How does a binder grip a helical surface where greasy and charged side chains sit side by side? Leucine, alanine and tyrosine offer something to pack against, but covering them also takes water away from neighboring acids and bases, which then need partners. That is the problem posed by our target, the hemerythrin-like protein PA1673 from Rhodospirillales.

Here is the target: MAIAWEETLKVGDIEIDADHKELIGLINDFEAKAKAPEGVDKHVIQVTLERLQLYAYDHFAREEYIQAVAKYDGLEENKRQHAALRKTLGDYIAKFNAGEYADLKVAAGEMSGFLNHWLMNHILETDLKMKGKMKVEQWR

And here is the starting binder, a nanobody: DVQLQESGGGLVQAGGSLRLSCAASGSPLSGYIVGWWRQAPGKEREFVARIDSFGRIKLADSVKGRFTISIDSAENTLALQMNRLKPEDTAVYYCFAFRGDDYWGQGTQVTVSS

A model of the two together, with the target as the first chain:
Amino acid sequence: MAIAWEETLKVGDIEIDADHKELIGLINDFEAKAKAPEGVDKHVIQVTLERLQLYAYDHFAREEYIQAVAKYDGLEENKRQHAALRKTLGDYIAKFNAGEYADLKVAAGEMSGFLNHWLMNHILETDLKMKGKMKVEQWR
Amino acid sequence: DVQLQESGGGLVQAGGSLRLSCAASGSPLSGYIVGWWRQAPGKEREFVARIDSFGRIKLADSVKGRFTISIDSAENTLALQMNRLKPEDTAVYYCFAFRGDDYWGQGTQVTVSS
Repeated sequence: MAIAWEETLKVGDIEIDADHKELIGLINDFEAKAKAPEGVDKHVIQVTLERLQLYAYDHFAREEYIQAVAKYDGLEENKRQHAALRKTLGDYIAKFNAGEYADLKVAAGEMSGFLNHWLMNHILETDLKMKGKMKVEQWR
Repeated sequence: DVQLQESGGGLVQAGGSLRLSCAASGSPLSGYIVGWWRQAPGKEREFVARIDSFGRIKLADSVKGRFTISIDSAENTLALQMNRLKPEDTAVYYCFAFRGDDYWGQGTQVTVSS
């Protein structure tokens, strides 16, 4: 299910909000490719997933950096959630690349559902707690 | 873990240019937020510049238009090109990398004379 970007998802930091919007776009793009009516292409899925992984990891580092500079008290929990996703996503990509699936379209669909669920829960349960605690022009 | 080593510091006349380099070992810089902070005598360490793996750059207002930050993934190095240097740019410049924890170089001295 495609995620719509909405103003209520903003946490109030220009960089983090831009990252979340971009991640939503990448996850929606992956979903579209996983559900393509003309069929699922393994190479296209691999490239798309690797792109998403690189951006997600970069976003995690940036978010943690911004939180550390701001001395945000939720930093350690956020680091734990990011580490868990790095492991889960890395494991999924390794299995996918190794062909450890019965059906390519089913595997891609399951990955898409996982990413959707993870991102929205992360924003709603963790990142929105930063709202009002982060300066808009925090340039450290 | 990543280890960082700065080079390129020195003495330069006001209006001149200097290029700092930061060689990274132990890990690729991709996936880190990398950049430069500086500390002048008697002052707190202050942000100078940072760049992410996608080339997005943040610069302190005091150096915009004068400093350029770049990353060379093939050489695993970070660079800071400093142009139109001013005496107030005199400081120890520290390379940093951040991913969960922060990693810092030992610093390189930049002195801008009048």

We number each chain sequentially, without an antibody numbering scheme. However plausible they look, all the structures and binding effects here are computed, and none is measured.

At the outset, the binder's CDR2 lies against target residues L54, Y55 and D58 and forms salt bridges with E15, D19, D58 and R62. CDR1 and CDR3 meet around the target's Y65, and the framework rests on its W139 and R140. We compare each mutant with the parent sequence, meaning the best design so far.

## Mutant 1: F54M+F98V

We first assess F54M+F98V, and the binder is predicted to underperform the parent sequence by a wide margin. In the parent, F54 of CDR2 lies against the target's L54, Y55 and D58, while F98 of CDR3 covers its E64, Y65 and A68. The mutant cannot be placed reliably on the target. Losing two broad rings may remove too much packing, but we cannot divide the blame. The parent stays.

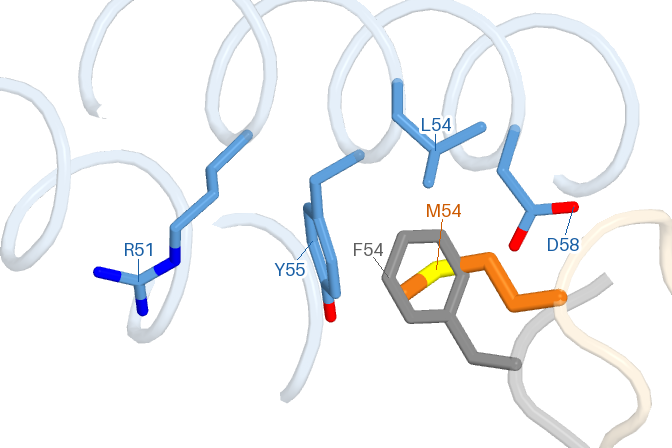
F54M near target R51, L54, Y55 and D58, with the old side chain gray, the new one orange and target residues blue. Only one of the repeated predictions is pictured each time, with dashes for its possible hydrogen bonds; the text follows the consensus of the predictions, so the two can differ.

## Mutant 2: I33D+D52K

For I33D+D52K, the computed call is strongly unfavorable. The binder's I33, in CDR1, packs against target A61, R62 and Y65, and its D52, in CDR2, pairs with R62. No dependable pose emerges for the mutant. Plausibly, aspartate dislikes the partly buried spot and lysine repels the arginine, though either could suffice. We discard both.

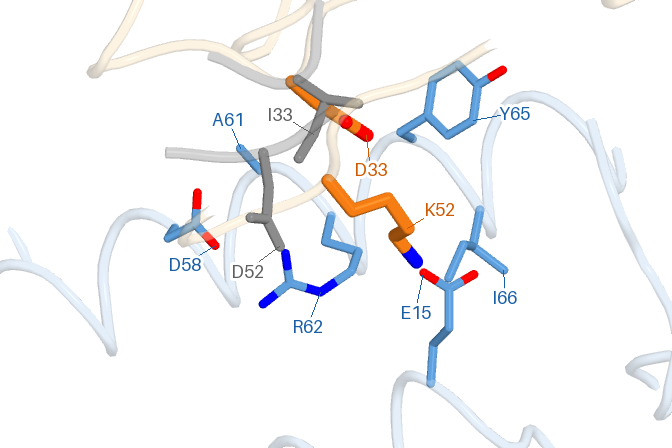
I33D+D52K laid onto the parent's pose, with target E15, D58, A61, R62, Y65 and I66.

## Mutant 3: F54L

F54L has a favorable predicted effect on binding. Leucine gives up the ring's contact with target Y55, keeps those with target L54 and D58, and gains a backbone hydrogen bond to D58. Elsewhere, the binder's K58 leaves target W139, and its R50 nears the like-charged R62. Perhaps a less bulky side chain lets CDR2 sit more comfortably against the helix. This becomes the parent sequence.

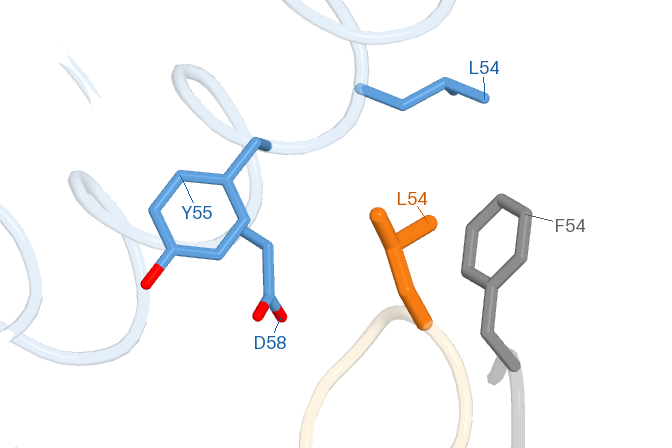
F54L with target L54, Y55 and D58, the old binder laid onto the new pose.

## Mutant 4: K58T

Placed in the new parent, K58T leaves predicted binding about where it was. The binder's lysine, in CDR2, forms a salt bridge with target E15; threonine loses that and touches target W139 instead. The bridge looks dispensable, possibly because the binder's R50 also pairs with E15. We keep lysine for now.

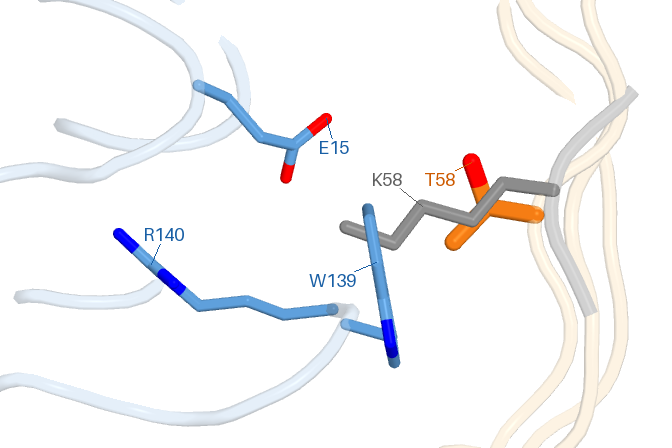
K58T with target E15, W139 and R140.

## Mutant 5: R50L

With R50L, the binder is expected to fall far short of the parent sequence. This CDR2 arginine pairs its charged tip with target E15 and packs against target Y65, despite the nearby positive charge of R62. With leucine, the model finds no convincing complex. The likely reason is that leucine supplies grease without the reach or the charge. Arginine stays.

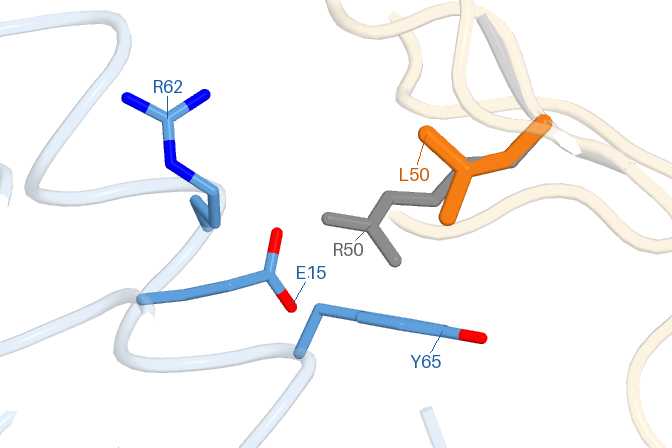
R50L laid onto the parent's pose, with target E15, R62 and Y65.

## Mutant 6: D52I

When we evaluate D52I, the prediction is sharply unfavorable. The binder's aspartate sits near two target acids, E15 and D58, so removing its charge might seem attractive. But it also bridges to target R62, and the isoleucine mutant has no trustworthy pose. We infer that pairing with the arginine outweighs the repulsion, although the bulk of isoleucine may also matter. We reject it.

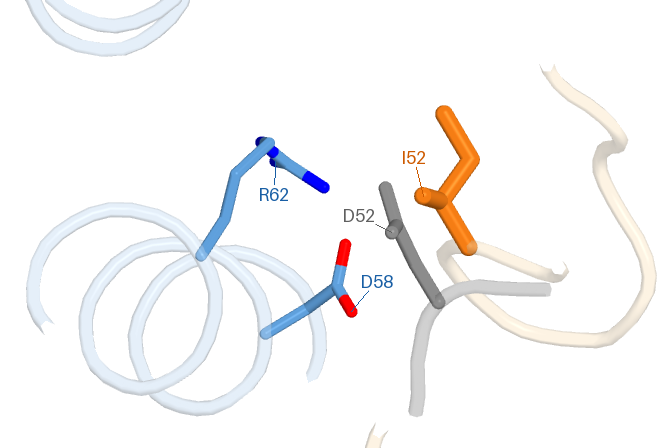
D52I laid onto the parent's pose, with target D58 and R62.

## Mutant 7: D102F

The modelled effect of D102F is favorable. The aspartate, in CDR3, has no lasting contact with the target, whereas phenylalanine reaches target Y65, A68 and V69. That aromatic and aliphatic patch has little to offer a carboxylate, so covering it with a ring probably explains the gain. F102 joins the parent sequence.

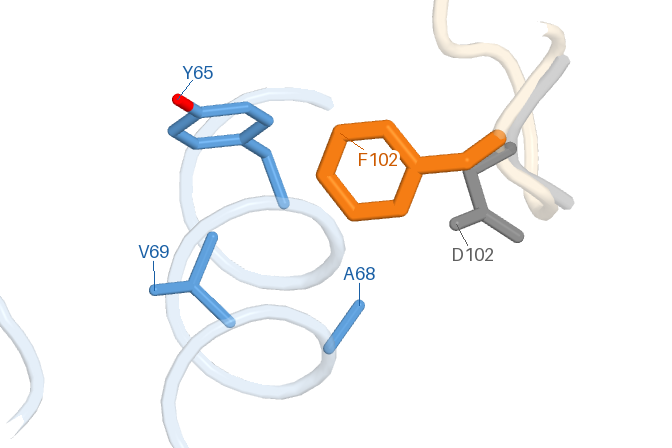
D102F with target Y65, A68 and V69.

## Mutant 8: S53D+D101E

Introducing S53D+D101E leaves computed binding essentially unchanged. In CDR2, S53 hydrogen-bonds to target D58 through both side chain and backbone; aspartate only grazes it, and the binder's L54 loses its backbone bond there too. In CDR3, D101 pairs with target K79 but lies near the acidic E76, while glutamate holds no steady contact. These polar links may be worth little, or relief from E76 may offset their loss. Neither replacement is kept.

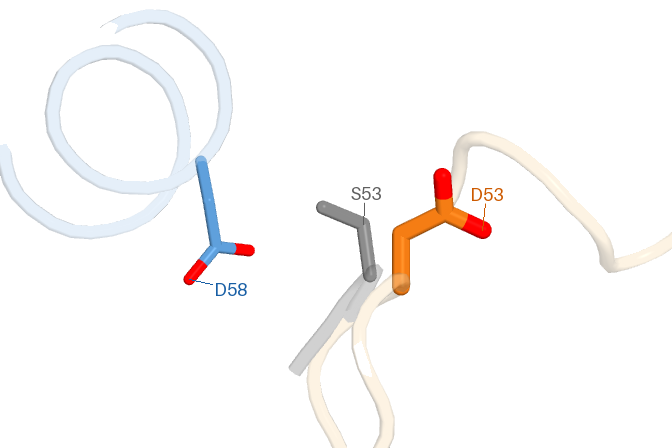
S53D beside target D58.

## Mutant 9: L54E+K58R

Next we assess L54E+K58R, and the binder is predicted to perform like the parent sequence. Glutamate abandons target L54 and gains a salt bridge with R62, at the price of sitting near the acidic D58. Backbone bonds to D58 from binder positions 53 and 54 disappear. The new arginine keeps the bridge to target E15 and adds packing on W139, and the binder's R56 also reaches E15. Gains and losses seem to cancel, and the parent stands.

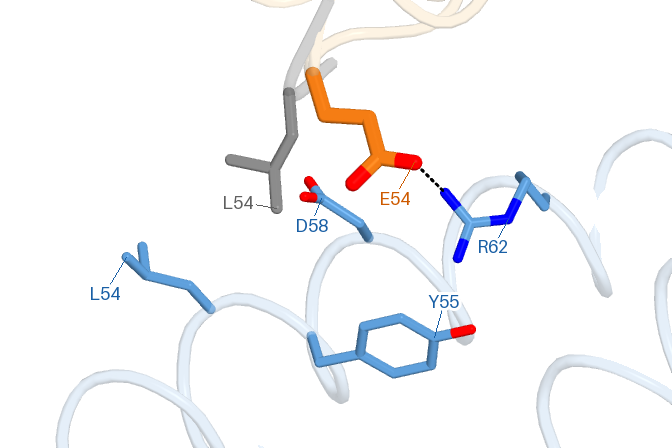
L54E with target L54, Y55, D58 and R62.

## Mutant 10: S53L+K58T

For S53L+K58T, the computed verdict is favorable. Leucine gives up the serine's side-chain hydrogen bond to target D58, keeps the backbone one, and packs against D58 and A61. Threonine loses the salt bridge to target E15 and only brushes that residue. Since K58T alone is neutral in an earlier parent, the added packing at position 53 is the likelier source, though S53L is not tested alone. Both go into the parent sequence.

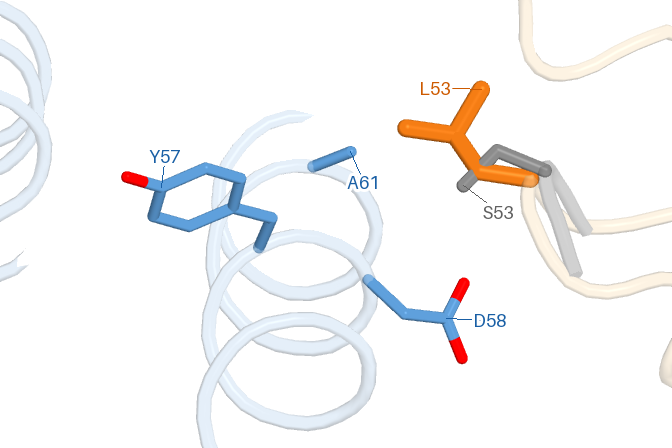
S53L with target Y57, D58 and A61.

## Mutant 11: I33V+R50I

I33V+R50I carries a large predicted penalty. Valine still touches target A61 but no longer reaches Y65. Isoleucine at position 50 packs on target Y65 and W139, yet cannot pair with E15. The binder's R56 also swaps target D19 for D58, and its L54 loses the backbone bond to D58. The result echoes R50L, suggesting that packing cannot stand in for the arginine, though valine may share the cost. We keep neither.

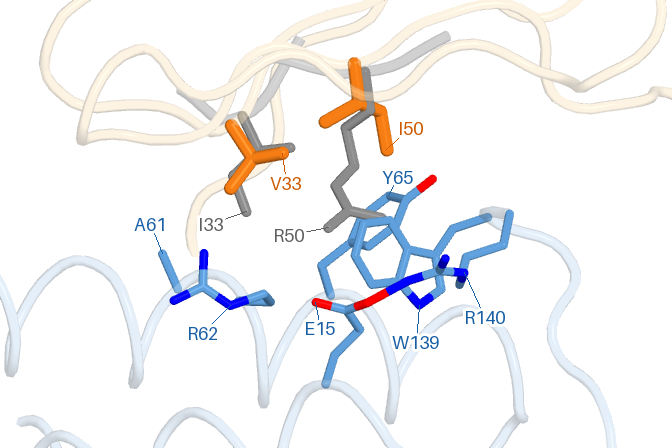
I33V+R50I with target E15, A61, R62, Y65, W139 and R140.

## Mutant 12: D52M+F98P

In the same parent, D52M+F98P shifts predicted binding far in the unfavorable direction, and no reliable pose remains. Methionine cannot make the aspartate's salt bridge to target R62. Proline removes the ring that covers target E64, Y65 and A68, and may also distort CDR3. Either could be responsible, and both are dropped.

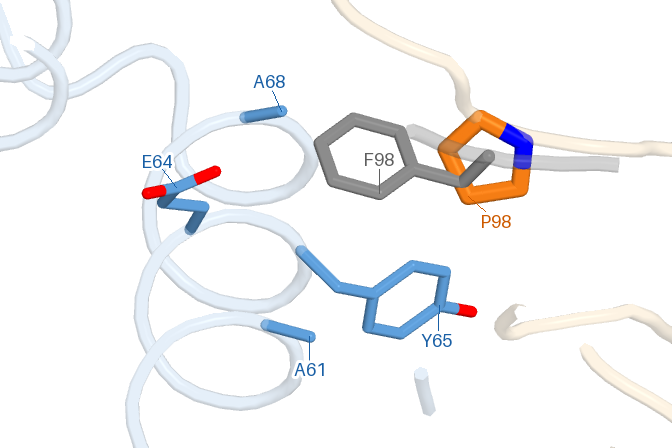
F98P laid onto the parent's pose, with target A61, E64, Y65 and A68.

## Mutant 13: D52T+G100R

With D52T+G100R, the modelled binder greatly underperforms the parent sequence, and its placement is uncertain. Threonine is close to aspartate in size but has no charge for target R62. In CDR3, G100 hydrogen-bonds through its backbone to target K79, and arginine would bring bulk and positive charge toward that lysine. We cannot separate the two effects, and the parent stays.

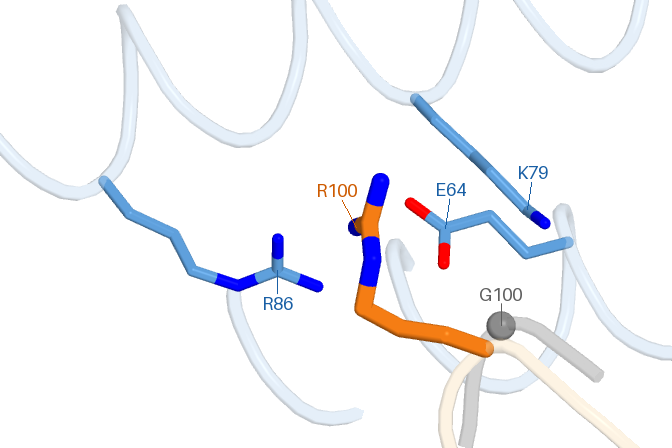
G100R with target E64, K79 and R86.

## Mutant 14: L53I

We evaluate L53I, and the predicted call is neutral. Isoleucine preserves the backbone hydrogen bond to target D58 and the contact with A61, losing only the packing against D58. This suggests that covering the alanine matters more than where the side chain branches. Leucine is retained.

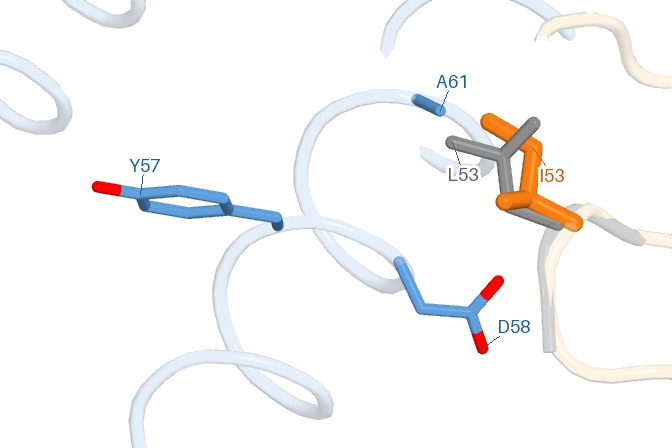
L53I with target Y57, D58 and A61.

## Mutant 15: L54M

L54M has essentially no computed effect on binding. Like leucine, methionine packs against target L54 and D58 and keeps the backbone bond to D58. Its acceptance here points to F98V as the likelier culprit in our first mutant, although the parent has changed since. We stay with leucine.

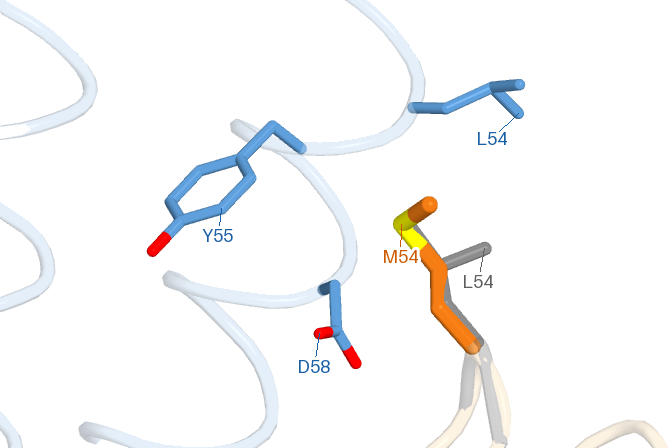
L54M with target L54, Y55 and D58.

## Mutant 16: D52M+R56D

Placed in the parent sequence, D52M+R56D shifts predicted binding unfavorably. Methionine lies against target R62 without pairing with its charge. In CDR2, R56 bridges to target D19 and hydrogen-bonds to Y55, while aspartate makes no persistent contact. Losing these polar links probably costs more than is saved by removing the like-charge encounters of D52 and R56. The contacts do not explain why the drop is milder than for D52I alone. Neither replacement is adopted.

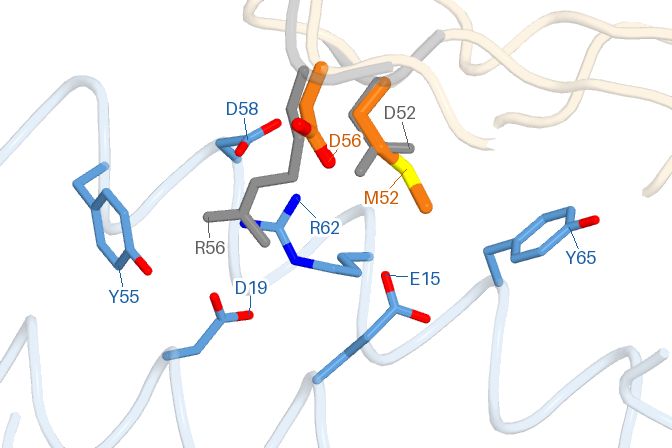
D52M+R56D with target E15, D19, Y55, D58, R62 and Y65.

## What this target asks of a binder

The best design is mutant 10, carrying S53L+F54L+K58T+D102F. It is predicted to bind far better than the starting nanobody, with a confidently modelled interface.

Its sequence is: DVQLQESGGGLVQAGGSLRLSCAASGSPLSGYIVGWWRQAPGKEREFVARIDLLGRITLADSVKGRFTISIDSAENTLALQMNRLKPEDTAVYYCFAFRGDFYWGQGTQVTVSS

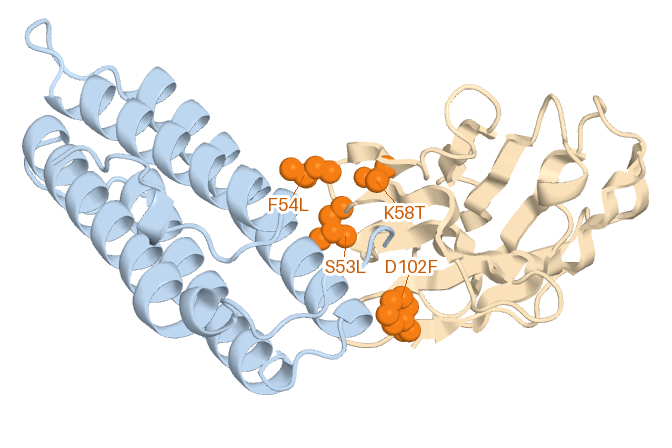
The whole final complex, with the target pale blue, the binder pale orange and the side chains that differ from the start as orange spheres.

The predictions favor a charged core with hydrophobic packing around it. The clearest needs are the binder's arginine at 50, facing target E15, and its aspartate at 52, facing R62. Its R56, reaching target D19 and Y55, also looks worth keeping, though it is never replaced alone.

Around target Y65, the predictions favor a ring at binder position 102. They are also consistent with keeping I33, F98 and G100, whose replacements fare badly but always come in pairs. The binder's W37 and F96 also meet Y65, and its W37, E46 and F47 rest on target W139, but these go untested.

Along the helix bearing target D58, the models prefer leucine or isoleucine at binder position 53, covering A61, and leucine or methionine over phenylalanine at 54. Binder position 58 is permissive, and the salt bridge from 101 appears optional. What the predictions warn against most is trading away the charges at 50 and 52, even for hydrophobic side chains that still touch the target.